A lone tryptophan sits at one edge of this site on the target, a DUF5615 domain-containing protein from candidate division MSBL1. It shares a loop with phenylalanine, leucine and prolines, beside helices that mix hydrophobic and charged side chains.

Target sequence: MMSGRILVDINVPREVCERLEEVGYDVIYLTEVLPGDIEDEEILKWMEDNQTPILTRDKDFPENGGDLKITISSESCVKLTRRALRKLLDKQIFPNPLRGSWNAKKGKV

Starting design, an 83-residue minibinder: GPSKRILRRLLRILTLLVDVANEGFGKISPEALAAAADMIERNFNQHKGLMDPNSPAYKEFVRKLRRLKRRIRRAQRRERRRQ

Co-folded model of the target and the binder:
């Protein structure tokens, strides 16, 4: 079973990213997979090639991301997390409850 | 142990699903929330044999899930009547 994958923009607070990871999403940080000076068109290409939506707080992120663009806005990390989850679920992008908790490579302790 | 960690993770997700439902079914379709609840239920059923059914966490999960499913079914019926 695969975890829903999410590319997260640098403007999404770390606490929000950690909460999504805790519930079992496959969170991919933009800064870890693409250079910081990359153009938006290259980000869009990565998203399409990997069939991975971007979670961003930037309303001006290119609209031609279509169904792969998830914009969240709020004054608190709690509300940002809830809104991210709501939009992910509405697109049927689900966490995997077993991610990282069931099959530990370093063995059973 | 692993069974307690899985149950804790499932409860955390379920709690977030209830929070989403509390915002109202105008913000999320009942069908989308139903699919999420079904996924959580399937994972629970697949692993419940490793869990203690008398533990407070187990009882809380069953109770919360049952309540959420009733709210979703009511919302689904309301949507069908409007169609």
């Amino acid at each position: 079973m695969m975890s829903g994958r999410i590319l997260v923009d640098i403007n999404v607070p770390r606490e929000v990213c950690e909460r999504l990871e805790e519930v079992g999403y496959d969170v991919i940080y933009l800064t870890e997979v693409l250079p910081g000076d990359i153009e938006d068109e290259e980000i869009l290409k990565w998203m399409e090639d990997n069939q991975t939506p971007i979670l961003t707080r930037d309303k001006d992120f290119p609209e031609n991301g279509g169904d792969l663009k998830i914009t969240i806005s709020s004054e608190s990390c709690v509300k940002l997390t809830r809104r991210a989850l709501r939009k992910l679920l509405d697109k049927q992008i689900f966490p995997n409850p077993l991610r990282g908790s069931w099959n530990a490579k370093k063995g059973k302790v | 142990g692993p069974s307690k960690r899985i149950l804790r993770r499932l409860l955390r997700i379920l709690t977030l699903l209830v929070d989403v439902a509390n915002e109202g079914f105008g913000k999320i379709s009942p069908e989308a929330l139903a699919a999420a609840a079904d996924m959580i239920e399937r994972n629970f059923n697949q692993h419940k044999g490793l869990m203690d059914p008398n533990s407070p966490a187990y009882k809380e999960f069953v109770r919360k899930l049952r309540r959420l499913k009733r709210r979703i079914r009511r919302a689904q019926r309301r949507e069908r009547r409007r169609q």

The binder's first helix runs from target Trp102 and Leu98, past Glu22 and Val23, to Arg82 and Arg86. Its second helix lies against target Leu89 and the loop from Phe94 to Leu98. All structures and outcomes here are computational predictions about the interface, not measurements. Each round makes replacements in the parent, the best design up to that point.

## Round 1: V20Y, E23D, A35S

Carrying V20Y, E23D and A35S, the design is predicted to bind far more weakly than the parent. In the parent, Val20 rests on target Leu85 and Arg86, Glu23 forms salt bridges with target Arg82 and Arg86, and Ala35 meets target Phe94. The variant cannot be placed reliably, and the loss cannot be assigned to any one replacement.

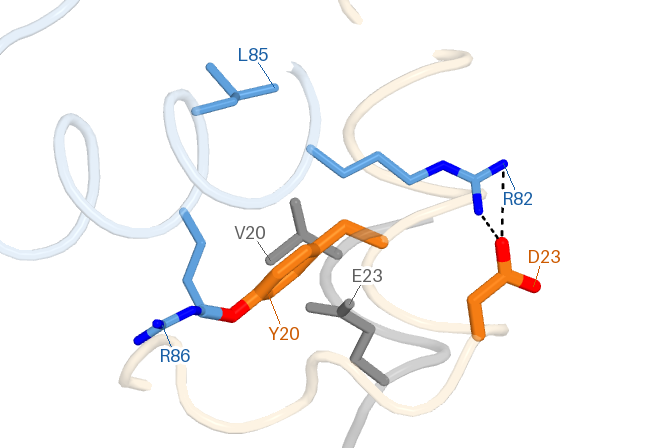
V20Y and E23D beside target Arg82, Leu85 and Arg86, with old side chains gray, new ones orange and target residues blue. Only one of the repeated predictions is pictured each time, with dashes for its possible hydrogen bonds; the text goes by what most predictions agree on, which may be fewer bonds.

## Round 2: P2S

The computed effect of P2S on binding is about flat against the parent. Binder Pro2, in the opening loop, only grazes target Trp102, so there is probably little to lose when serine finds no lasting partner. Binder Met39 picks up target Met1, but the parent stays.

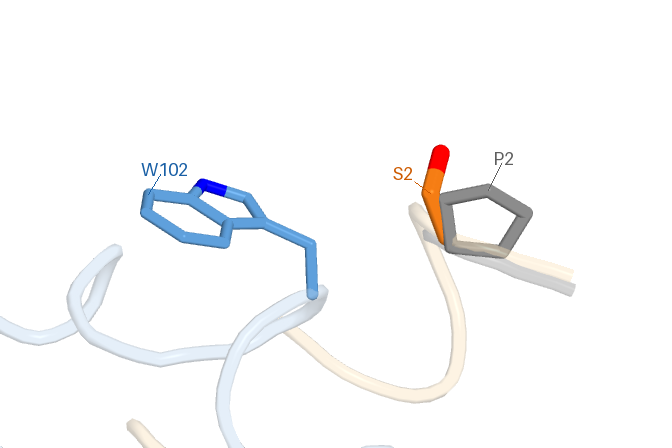
P2S beside target Trp102.

## Round 3: I6A

The I6A variant is expected to associate with the target less readily than the parent. Ile6, early in the binder's first helix, lies against target Leu98 and Trp102. Alanine offers much less hydrophobic surface, which this parent may need there, and the variant has no dependable placement.

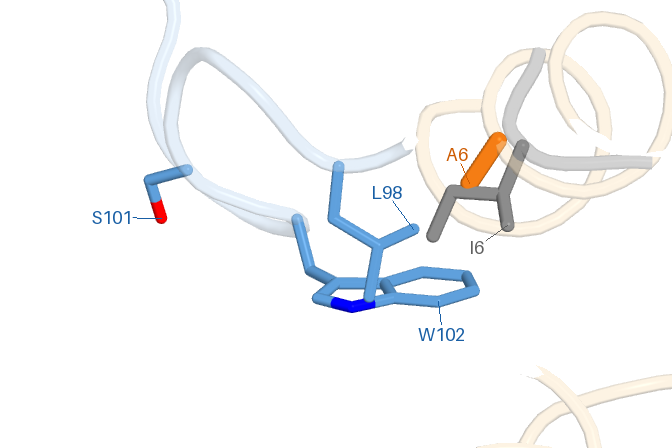
I6A with target Leu98, Ser101 and Trp102.

## Round 4: R9S, L16M, K27D, A35M

Against the parent, R9S, L16M, K27D and A35M are predicted to leave a poorer binder. Binder Arg9 hydrogen-bonds to the backbone of target Glu22, Pro97 and Arg99, while binder Leu16, Lys27 and Ala35 touch target Leu85, Arg86 and Phe94, respectively. Serine probably lacks the reach for those bonds, but the variant's pose is uncertain and any of the replacements could contribute.

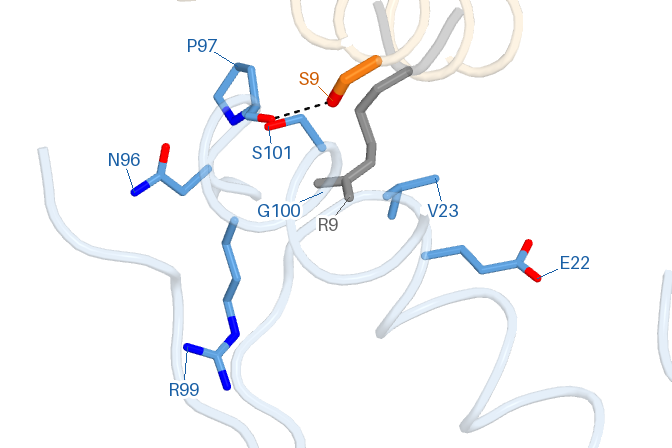
R9S among target Glu22, Val23, Asn96, Pro97, Arg99, Gly100 and Ser101.

## Round 5: R9K, I13A, N43A

Relative to the parent, R9K, I13A and N43A make a poorer predicted binder. Binder Lys9 keeps only the backbone bond to target Arg99, consistent with an amine bridging fewer acceptors than arginine's guanidinium. Binder Ala13 just brushes target Val23 and Pro97, where isoleucine packs, and position 43 trades target Pro97 for Leu98. Binder Met39 also loses target Pro95 and Pro97. The individual effects cannot be separated here.

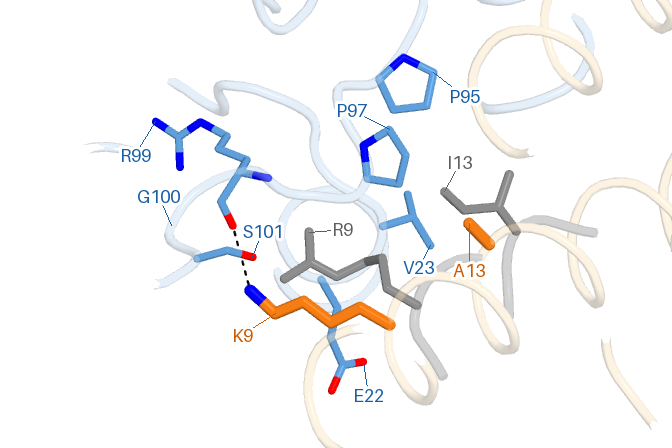
R9K and I13A with target Glu22, Val23, Pro95, Pro97 and Arg99 to Ser101.

## Round 6: I6V, S29N, A32Y

Modeling suggests that with I6V, S29N and A32Y the binder loses much of the parent's affinity. Valine shortens the side chain facing target Leu98 and Trp102. Binder Ser29 and Ala32 both skim target Asp90, and Ala32 also Leu89, so tyrosine may be too bulky there. No trustworthy complex emerges to check either idea.

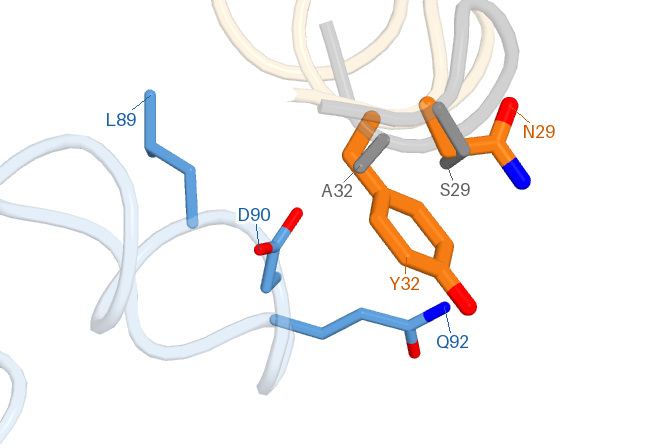
A32Y and S29N near target Leu89, Asp90 and Gln92.

## Round 7: V20Y, I28M, M39F

With V20Y, I28M and M39F, the design is predicted to be a stronger binder than the parent. Binder Tyr20 hydrogen-bonds to the backbone of target Arg82, which valine's side chain cannot do. Met28, in the binder's connecting loop, keeps target Arg86 and Leu89 and reaches Asp90. Binder Phe39 covers target Phe94, Pro95 and Pro97 as methionine does, and binder Asp19 gains a salt bridge to target Arg82.

All three replacements are carried forward and share the credit. V20Y also appears in round 1, so a losing combination need not rule out its members.

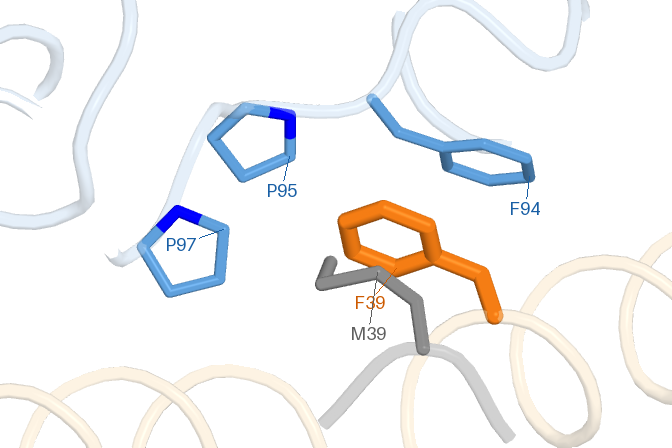
M39F against target Phe94, Pro95 and Pro97.

## Round 8: Y20Q

Computed against the new parent, Y20Q is roughly neutral for binding. Binder Gln20 still leans on target Arg86 but lacks the bond to the Arg82 backbone, which suggests that this bond is not the main source of the previous gain. Tyrosine stays.

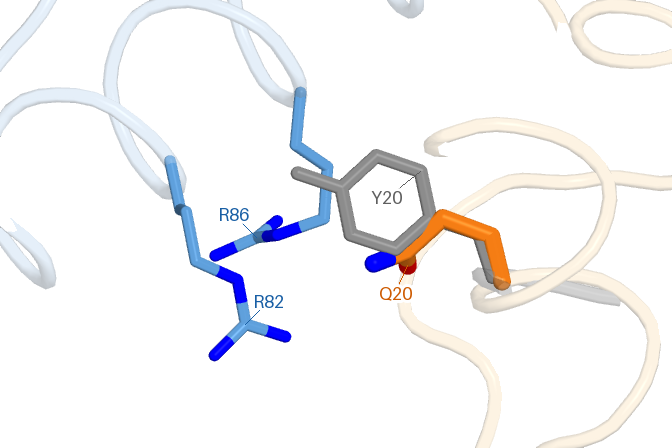
Y20Q with target Arg82 and Arg86.

## Round 9: M28E

The M28E variant is predicted to associate far less readily than the parent. Binder Met28 lies across target Arg86, Leu89 and Asp90. Glutamate would put a negative charge beside both a leucine and another carboxylate, a plausible reason why no convincing bound arrangement appears.

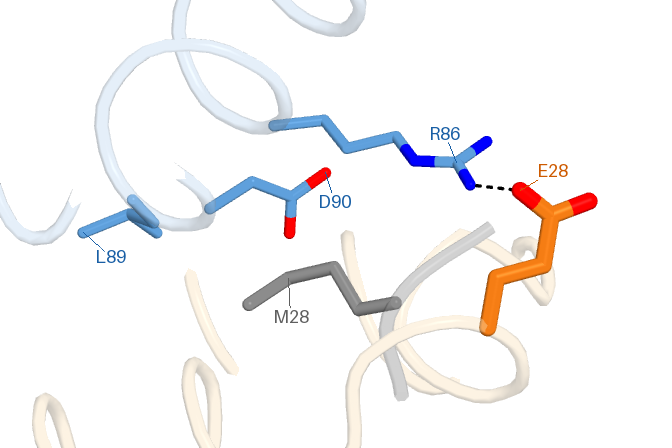
M28E with target Arg86, Leu89 and Asp90.

## Round 10: I6A, R8K, E23D, G26E

Against the parent, I6A, R8K, E23D and G26E are predicted to give a better binder, and all are kept. The pose shifts: binder Ala6 only grazes target Leu98, while binder Leu10 gains it and Ile13 moves from target Leu89 to Val23 and Pro97. Binder Asp23 preserves the salt bridge to target Arg82, and positions 8 and 26 have no stable target contact before or after.

I6A alone is harmful in round 3, so Leu10 may be compensating here. The contacts do not reveal which replacement drives the gain.

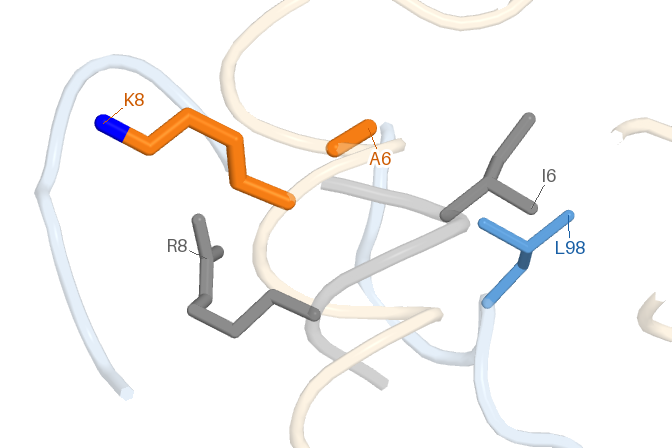
I6A and R8K with target Leu98, the old binder laid onto the new pose.

## Round 11: F39L

Relative to the parent, F39L makes a better binder in the prediction and is carried forward. On the binder's second helix, Leu39 keeps target Met1 and Phe94 but gives up Pro95 and Pro97. Binder Arg9 loses its backbone bonds to target Glu22 and Pro97 and settles against Ser101, while binder Ile13 gains target Gly100 and Ser101. The smaller side chain may let the target loop seat differently along the first helix.

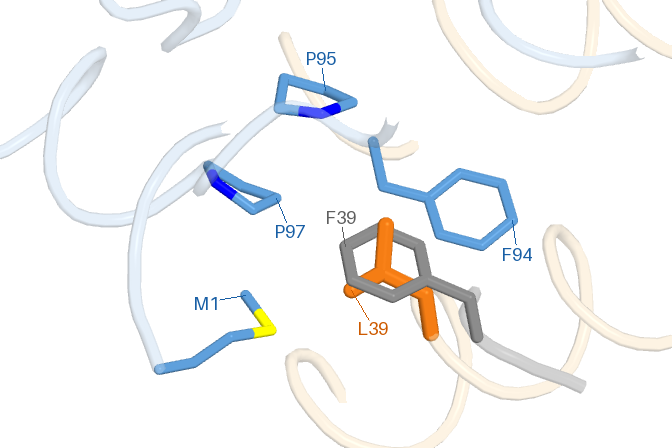
F39L with target Met1, Phe94, Pro95 and Pro97.

## Round 12: P2L

Modeling suggests that with P2L the binder retains about the parent's affinity. Leucine adds target Leu98 to the Trp102 contact that proline makes, yet brings no clear benefit. As with serine earlier, this terminal position seems tolerant, and proline stays.

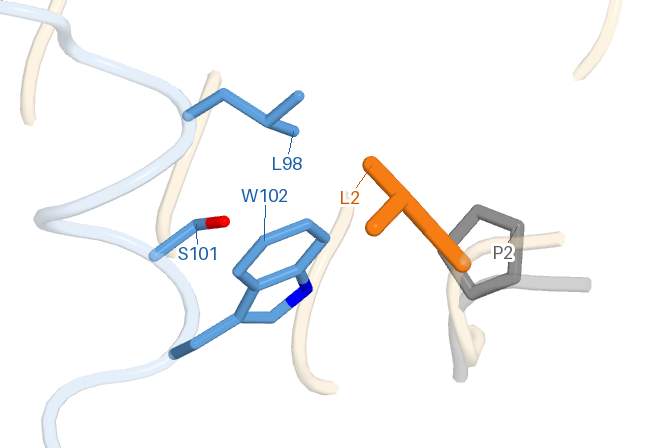
P2L near target Leu98, Ser101 and Trp102.

## Round 13: L10V

Carrying L10V, the design is expected to be a much weaker binder than the parent. Binder Leu10 spans target Pro97, Leu98 and Trp102, whereas the shorter valine misses the tryptophan. Binder Pro2 also loses target Trp102, and binder Ala35 loses target Phe94. Leucine's reach probably helps hold the whole loop against the binder.

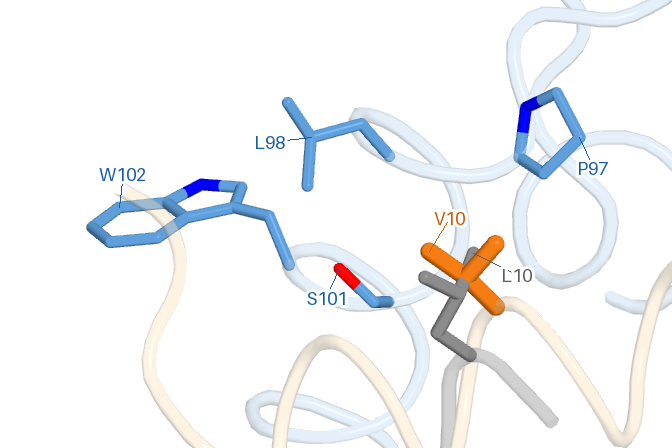
L10V with target Pro97, Leu98, Ser101 and Trp102.

## Round 14: R9D, G24Q, L39I

The computed outcome of R9D, G24Q and L39I is strongly negative for binding compared with the parent. In the parent, Arg9 bonds to the backbone of target Ser101, Gly24 skims target Arg86, and Leu39 meets target Met1 and Phe94. Charge reversal, added bulk and altered branching arrive together, and without a reliable pose their effects cannot be untangled.

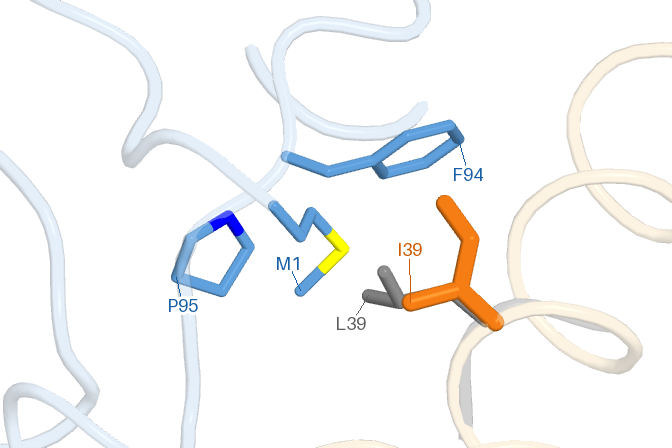
L39I with target Met1, Phe94 and Pro95, the variant laid onto the parent's pose.

## Round 15: R9L

The R9L variant is predicted to engage the target much less readily than the parent. Leucine's side chain cannot donate the hydrogen bond that binder Arg9 gives to the backbone of target Ser101, and the variant's placement is unresolved. Together with the mixed rounds containing serine, lysine and aspartate, this suggests a need for arginine's reach and hydrogen bonding.

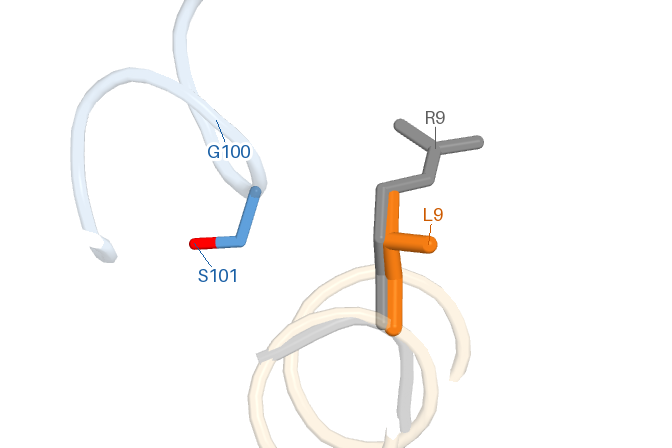
R9L with target Gly100 and Ser101, the variant laid onto the parent's pose.

## Round 16: I13A

Against the parent, I13A is predicted to leave a better binder, and it is kept. Binder Ile13 presses on target Val23, Pro97, Gly100 and Ser101, whereas alanine only brushes Glu22, Val23 and Pro97. Binder Arg12 and Leu16 now pack against target Glu22, so removing bulk may let the helix settle, even though Arg12 nears the like-charged target Arg19. The loss in round 5 may therefore reflect the accompanying replacements or the different parent.

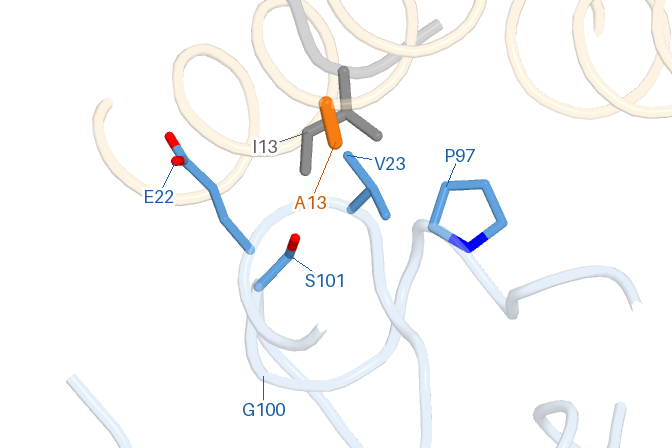
I13A among target Glu22, Val23, Pro97, Gly100 and Ser101.

## Round 17: L39V

Relative to the parent, L39V makes a far poorer predicted binder. Binder Val39 still touches target Phe94 but no longer reaches Met1. Valine is shorter than leucine and less suited to a helix, which may both matter, since the lost contact alone hardly explains so large a drop.

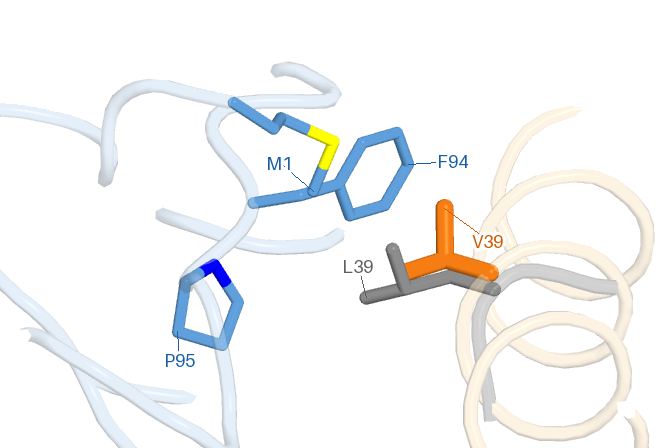
L39V with target Met1, Phe94 and Pro95.

## Round 18: G24Q

Modeling suggests that with G24Q the binder loses a great deal of the parent's affinity. Gly24, late in the binder's first helix, makes only glancing contact with target Arg86. There may be no room for glutamine, though the variant yields no firm pose to confirm it. This replacement could by itself account for the loss in round 14.

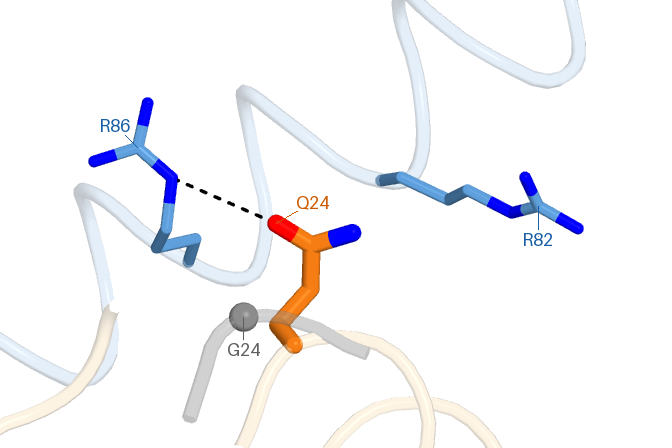
G24Q near target Arg82 and Arg86.

## Round 19: L17D, A32V, L39E

Carrying L17D, A32V and L39E, the design is predicted to bind far more weakly than the parent. Binder Leu17 lies on target Val23 and Pro95, Ala32 on target Asp90, and Leu39 on target Met1 and Phe94. Burying carboxylates against hydrophobic surfaces is probably costly, but the variant has no credible placement and no replacement is isolated.

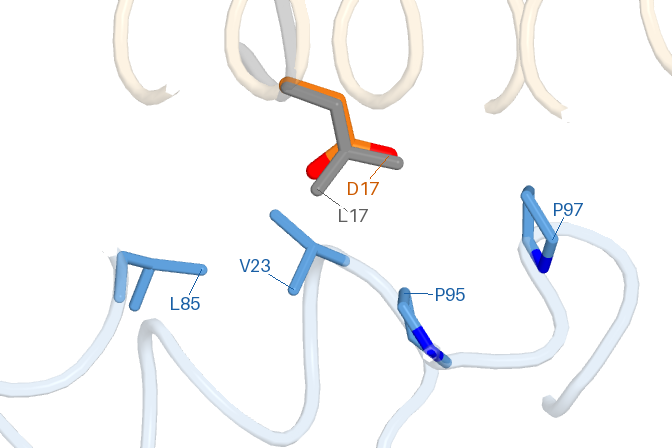
L17D with target Val23, Leu85, Pro95 and Pro97, the variant laid onto the parent's pose.

## What the predictions favor

The best design is the one from round 16, predicted to bind far better than the start. It carries I6A, R8K, I13A, V20Y, E23D, G26E, I28M and M39L.

Final sequence: GPSKRALKRLLRALTLLVDYANDGFEKMSPEALAAAADLIERNFNQHKGLMDPNSPAYKEFVRKLRRLKRRIRRAQRRERRRQ

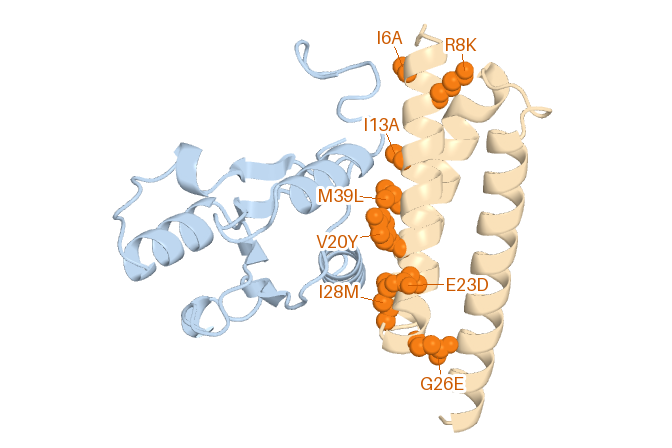
The whole final complex, with the target pale blue, the binder pale orange and side chains that differ from the start as orange spheres.

Along the target's loop, the predictions favor arginine at binder position 9 to bond with the backbone, and leucine at 10 to span target Pro97, Leu98 and Trp102. At binder position 39, facing target Met1 and Phe94, leucine fares better than either phenylalanine or valine. Alanine is preferred to isoleucine at 13 in the later pose, while alanine at 6 succeeds only alongside other changes.

Along the target's helices, they favor methionine over glutamate at binder position 28, against target Arg86, Leu89 and Asp90, and glycine over glutamine at 24. The best design also keeps an acid at 23 paired with target Arg82 and leucine at 17 on target Val23 and Pro95, though neither is tested alone. Binder position 20 accepts tyrosine or glutamine, and position 2 is tolerant.

The predictions argue against replacing binder Arg9, shortening Leu10 or Leu39 to valine, adding bulk at Gly24, and placing acids on the hydrophobic contacts. They appear to reward side chains of the appropriate length and chemistry more than added contact for its own sake.